Mutations of a minibinder against a type I restriction modification specificity domain

The target is a bacterial type I restriction modification DNA specificity domain protein.

Target sequence: MERCKISKKITYIDIHSSRLESDILPLLKNEVFHVTSVENLCQILKDGKVISNADKKFKYSYSQSENSYGRKRGYICLFDLRNKEEDIIYDTLDKYYFLHPTQFQNKVVYLILKKELYCNLIENGAARTEVGYREVYIPYTEVWCPDEILLENIKKIIITRIYQ

Starting minibinder: MTENEKEREEAVLDVIAELFEFYAEEIRAKGKDLTPEELFEKFFKSEFKDFKSDKKIAKKYYGLD

All structures are computed, and so is every verdict on whether a mutation strengthens, weakens or maintains binding; none is measured.

The design Glu7→Asp + Val15→Leu ranks worse than the starting sequence, which remains the running best. Both positions lie in the binder's first helix. Asp7 exchanges packing on target Ile6 for contact with Lys5 and a salt bridge to Arg3. Leu15 still meets target Cys42, but reaches Tyr12 and Leu41 in place of Ile159. Leucine may fit this hydrophobic site less well than valine, although the two mutations cannot be judged separately.

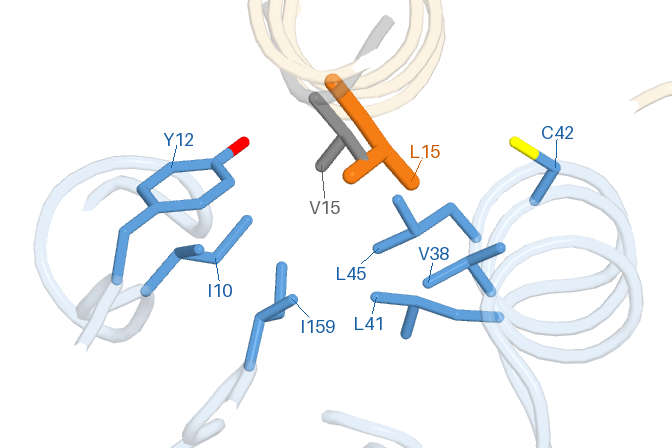
Val15→Leu among target Tyr12, Leu41, Cys42 and Ile159, with the old side chain gray, the new one orange and target residues blue. Dashes in these pictures mark polar contacts in a single prediction; only those that persist from model to model count as bonds in the text.

With Arg8→Leu + Asp50→Lys, predicted binding is far weaker, and the pair is discarded. Arg8, in the first helix, packs against target Ile6, Leu45, Gly48 and Leu151 and hydrogen bonds to the backbone of Leu45 and Lys46, which a leucine side chain cannot do. Losing this anchor plausibly outweighs any benefit of removing the binder's Asp50 from beside the like-charged target Glu39. The variant cannot be placed reliably on the target, however, so its own contacts are unknown.

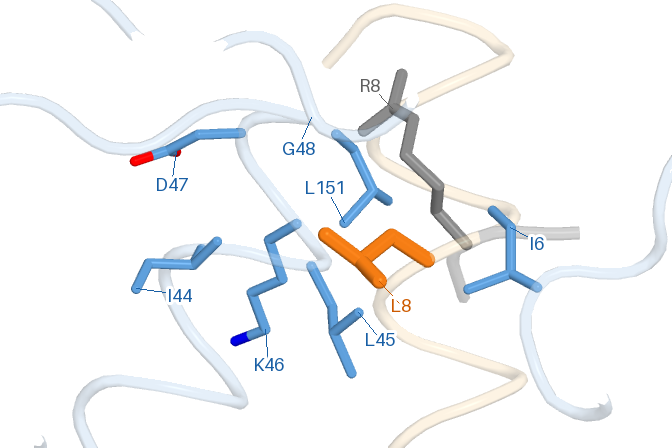
Arg8→Leu near target Leu45, Lys46 and Gly48, with the variant laid onto the earlier design's pose.

Phe22→Asp leaves predicted binding about the same and is not retained. Further along the first helix, the aspartate preserves the ring's contact with target Arg161 and adds a salt bridge to it, but also lies close to the negative charge of target Asp14. Attraction and repulsion may roughly cancel.

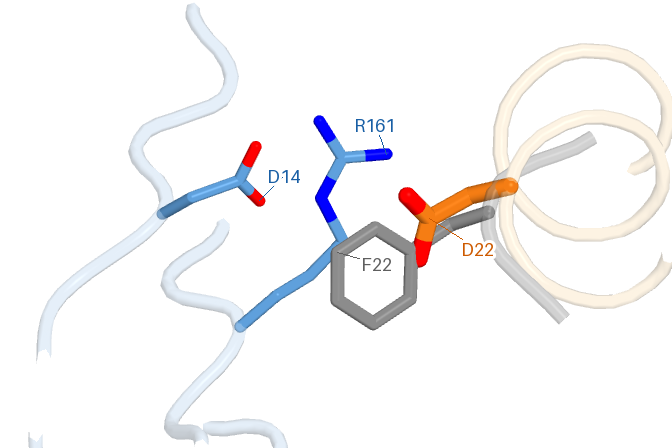
Phe22→Asp beside target Asp14 and Arg161.

Val15→Ile + Glu47→His is predicted to boost binding and becomes the running best. Isoleucine keeps valine's β-branched shape and its packing on target Cys42 and Ile159 while supplying an extra carbon. In the binder's loop, His47 replaces a salt bridge to target Lys107 with packing on that residue and a hydrogen bond to Gln105. The backbone of binder Ser46 also bonds to Gln105, and binder Glu9 pairs with target Lys46, while contacts with target Ile6 and Leu151 are lost. Either mutation, or both, could supply the gain.

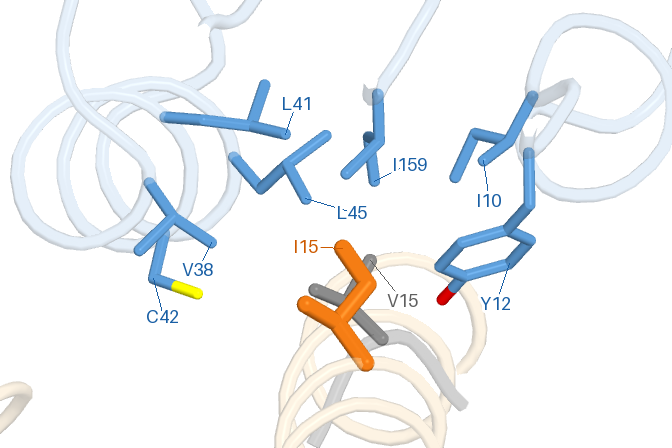
Val15→Ile among target Leu41, Cys42, Leu45 and Ile159.

His47→Tyr ranks worse, so the histidine stays. Tyrosine packs against target Gln105 and Lys107 but lacks the hydrogen bond to Gln105. This suggests that the loop position benefits more from a well-placed polar group, such as a histidine ring nitrogen, than from a larger aromatic surface.

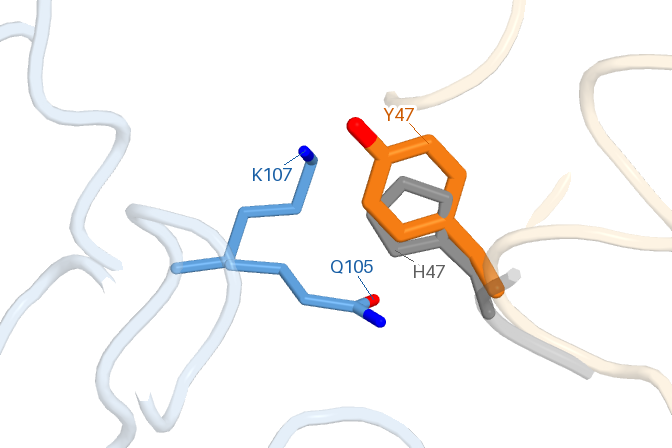
His47→Tyr beside target Gln105 and Lys107.

Predicted binding falls sharply with Val12→Gln + Phe51→Tyr, and neither mutation is kept. In the running best, Val12 of the first helix rests on target Cys42, Leu45 and Lys46, while Phe51 of the loop covers Glu39, Cys42, Gln43 and Lys46. Both mutations bring polar groups to the patch around Cys42, where shedding water could be costly. No dependable arrangement of the complex emerges to test this idea.

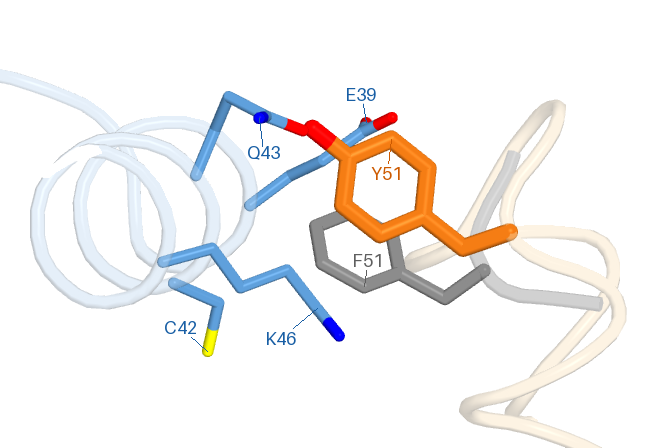
Phe51→Tyr near target Glu39, Cys42, Gln43 and Lys46, with the variant laid onto the earlier design's pose.

Lys30→Glu + Phe51→Tyr ranks far worse than the running best and is dropped. Binder position 30, in the first helix, has no persistent contact with the target as either residue, whereas Tyr51 loses the packing that phenylalanine provides. The binder shifts, and its Arg8 leaves target Leu45 and Gly48. The added hydroxyl is the likelier cause, since both designs with Tyr51 fare badly, but it is never tested alone.

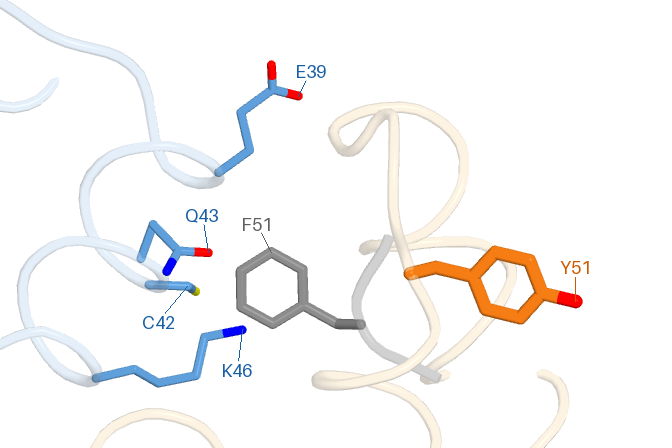
Phe51→Tyr with target Glu39, Cys42, Gln43 and Lys46.

Glu9→Leu + Glu18→Leu is predicted to diminish binding greatly, and both glutamates of the first helix stay. Leu9 gives up the salt bridge to target Lys46 and finds no stable partner. Leu18 still packs on target Tyr12 but cannot pair with Arg161. Hydrophobic side chains may be poorly suited to these charged surroundings, though the share of each mutation is unresolved.

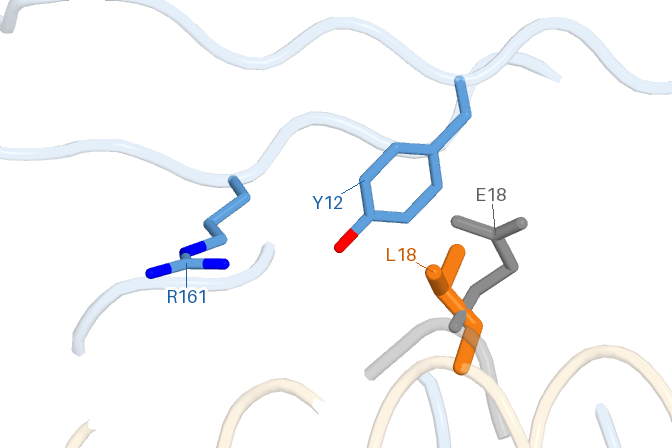
Glu18→Leu beside target Tyr12 and Arg161.

For Phe48→Gly, predicted binding is much weaker, and the running best stands. The ring of this loop residue lies against target Val38, Glu39 and Cys42, and glycine has no side chain to replace it. Binder Ile15 also loses Cys42, and Phe51 loses target Lys46. The ring therefore seems to support neighbouring contacts as well as its own, and glycine may additionally loosen the loop.

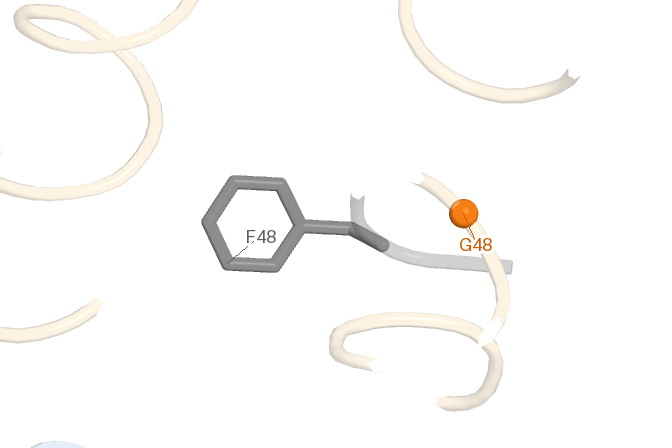
Phe48→Gly, with the old binder laid onto the new pose and no target residue close enough to be drawn.

The design Phe51→Arg ranks worse and is set aside. Arginine's long side chain still packs on target Glu39, Cys42 and Gln43, and it hydrogen bonds to Gln43. Where phenylalanine rests on target Lys46, however, arginine brings a like charge, and binder Glu9 loses its salt bridge to that lysine. Together with the tyrosine designs, this suggests a preference for a nonpolar ring at position 51.

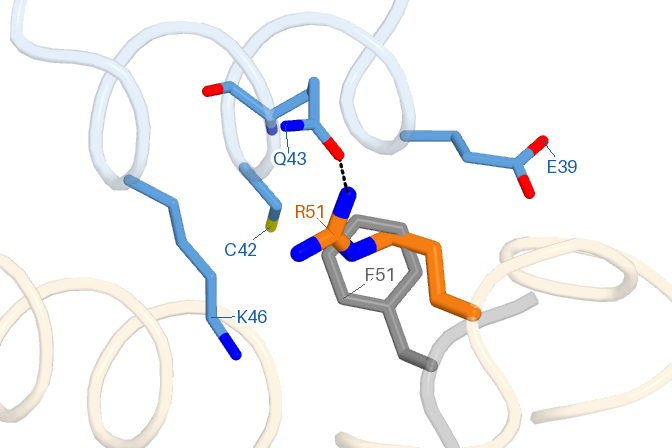
Phe51→Arg among target Glu39, Cys42, Gln43 and Lys46.

Ile15→Met + Phe48→Val produces a large drop in predicted binding and is not carried forward. Met15 keeps target Cys42 and Ile159 and extends to Leu41 and Leu45, but Val48 makes no lasting contact with the target. Because removing the ring at position 48 is very costly by itself, valine may explain the result, leaving the merit of methionine uncertain.

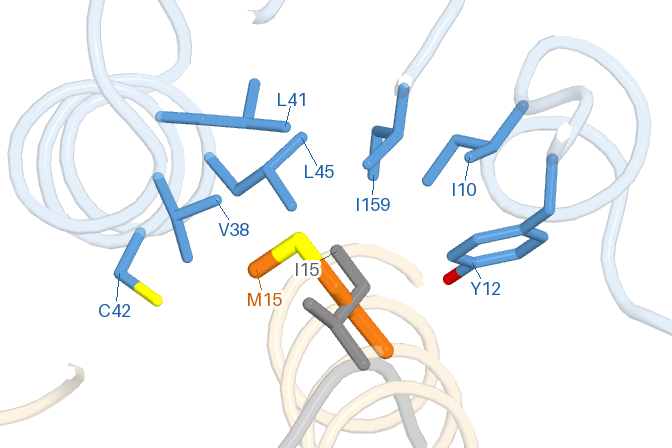
Ile15→Met among target Leu41, Cys42, Leu45 and Ile159.

With Leu19→Ser, predicted binding is stronger, and this design becomes the running best, retaining Ile15 and His47. Leucine at this position of the first helix packs on target Val38, Lys107 and Arg161; serine instead hydrogen bonds to Lys107. Binder Phe22, about a turn away, gains packing on target Asn106 and Lys107. A small polar residue probably suits these charged neighbours and lets the ring settle closer, so giving up hydrophobic contact need not be a penalty.

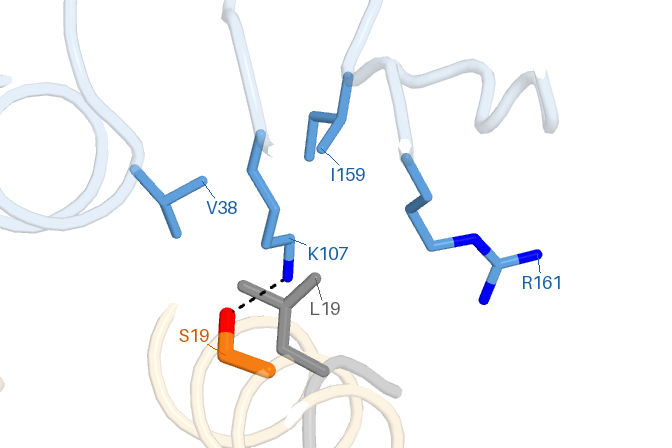
Leu19→Ser near target Val38, Lys107, Ile159 and Arg161.

Ile16→Thr ranks far worse, and isoleucine is retained. Either residue only grazes target Cys42, so direct contacts do not explain the size of the loss. Elsewhere, binder Phe51 loses Cys42 and Glu9 loses target Lys46. Ile16 may help to hold the first helix and the loop in position, a role that the smaller, more polar threonine would fill poorly.

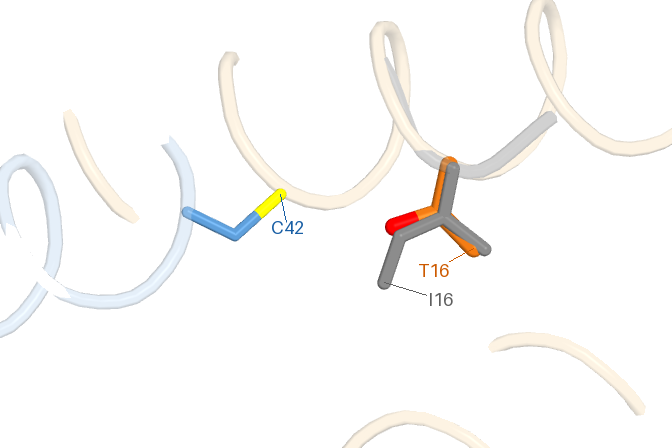
Ile16→Thr near target Cys42.

Glu7→Asp + Glu18→Arg makes little difference to predicted binding, and the running best is unchanged. The shorter Asp7 still touches target Lys5 but loses the salt bridge to Arg3. Arg18 keeps the packing on target Tyr12 without the bridge to Arg161. Binder Glu9 also parts from target Lys46, while binder Asp14 gains a hydrogen bond to Tyr12. These salt bridges thus appear dispensable, unless other changes compensate for them.

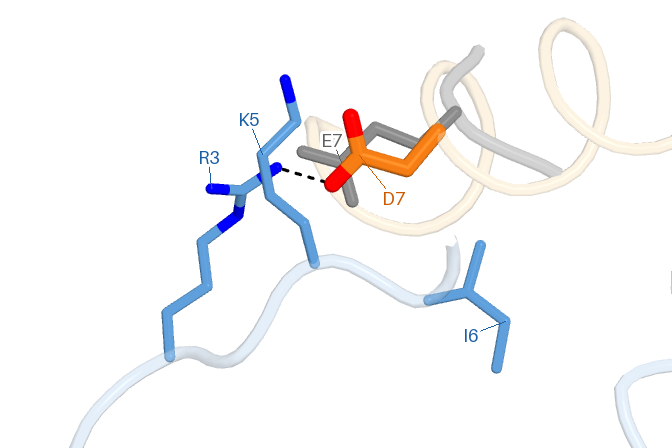
Glu7→Asp beside target Arg3, Lys5 and Ile6.

Glu9→Leu + Val12→Ile is predicted to diminish binding severely, and both mutations are discarded. Ile12 meets the same target residues as valine, namely Cys42, Leu45 and Lys46, while Leu9 again forfeits the salt bridge to Lys46. Both designs containing Leu9 fare badly, yet the preceding design loses that bridge with little net effect, so the bridge alone is an insufficient explanation. An exposed leucine or crowding by Ile12 could contribute.

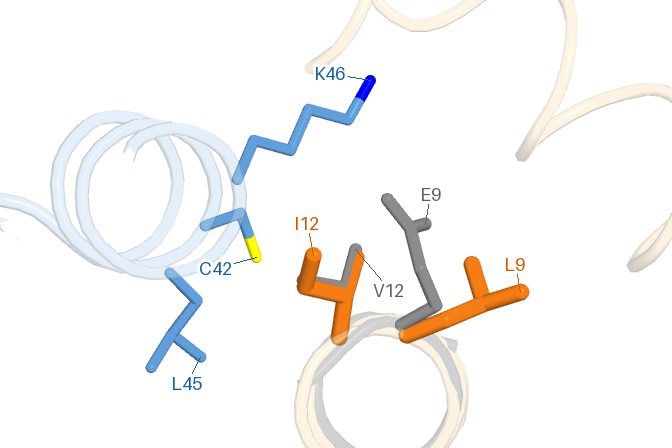
Val12→Ile and Glu9→Leu near target Cys42, Leu45 and Lys46.

Phe48→Lys ranks far worse and is not adopted. Although lysine could in principle pair with target Glu39, it forms no consistent contact. The packing on target Val38, Glu39 and Cys42 disappears, along with the hydrogen bond from the residue's backbone to Glu39, and the binder shifts on the target. A flexible, charged chain appears to be no substitute for the ring.

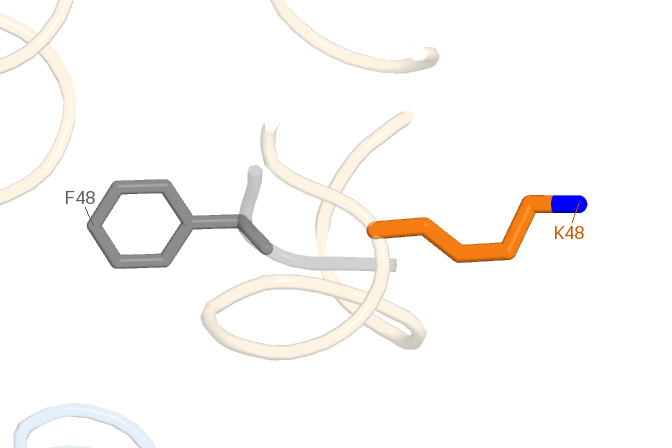
Phe48→Lys, with the old binder laid onto the new pose and no target residue near enough to show.

Predicted binding is far weaker with Phe48→Ile, so phenylalanine stays. Isoleucine is hydrophobic, yet it too fails to hold target Val38, Glu39 or Cys42, and binder Phe22 and Phe51 lose target Lys107 and Gln43, respectively. Taken with the glycine, valine and lysine designs, this implies that the site needs the reach and flat shape of the ring as well as its nonpolar character.

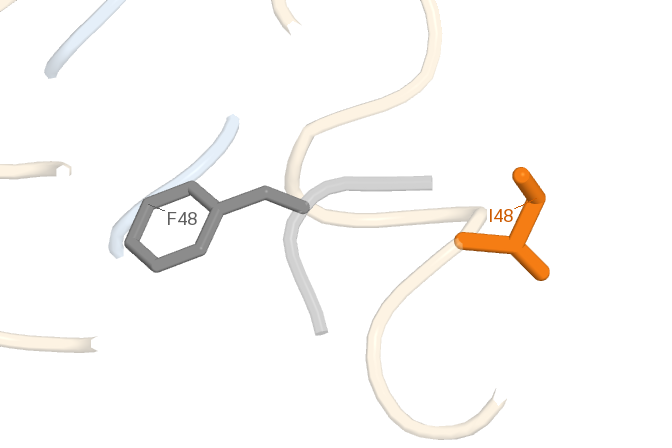
Phe48→Ile, with the old binder laid onto the new pose and no target residue within drawing range.

The best design overall carries Val15→Ile + Leu19→Ser + Glu47→His. It ranks far better than the starting minibinder, and its interface is predicted with confidence.

Final sequence: MTENEKEREEAVLDIIAESFEFYAEEIRAKGKDLTPEELFEKFFKSHFKDFKSDKKIAKKYYGLD

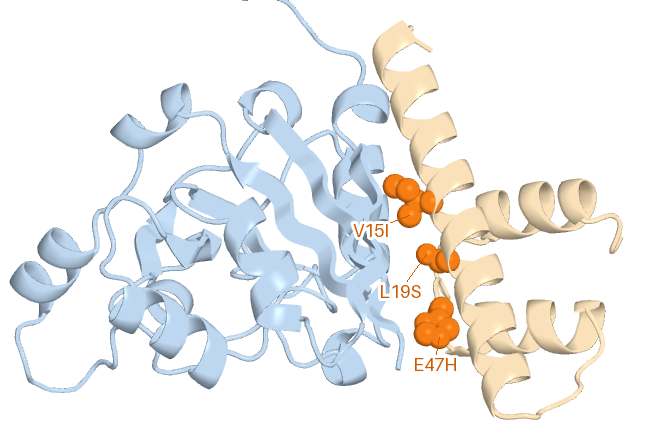
The final complex, with the target pale blue, the binder pale orange and the side chains that differ from the start as orange spheres.

Against this target, the predictions favor a binder that covers the helical surface around Cys42 with well-fitted nonpolar side chains. Binder Val12 and Ile15 do this from the first helix, and Phe48 and Phe51 from the loop. The evidence is clearest for the two phenylalanines, as each loses ground when replaced alone. Ile16 is also favored despite its marginal contact, and Arg8 appears to anchor the helix to the target backbone at Leu45, although it is only mutated as part of a pair.

Toward target Gln105 and Lys107, the predictions favor compact hydrogen-bonding residues, with serine at binder position 19 and histidine at 47. Phe22 packs nearby in the best design, though aspartate is tolerated there in the starting sequence. The salt bridges of binder Glu7 and Glu18 seem negotiable, while Glu9 is prudent to keep. The changes to avoid, on these predictions, are smaller or charged residues at position 48, polar or positive groups at 51, threonine at 16, tyrosine at 47 and, less certainly, leucine at 8 or 9 and replacements for Val12.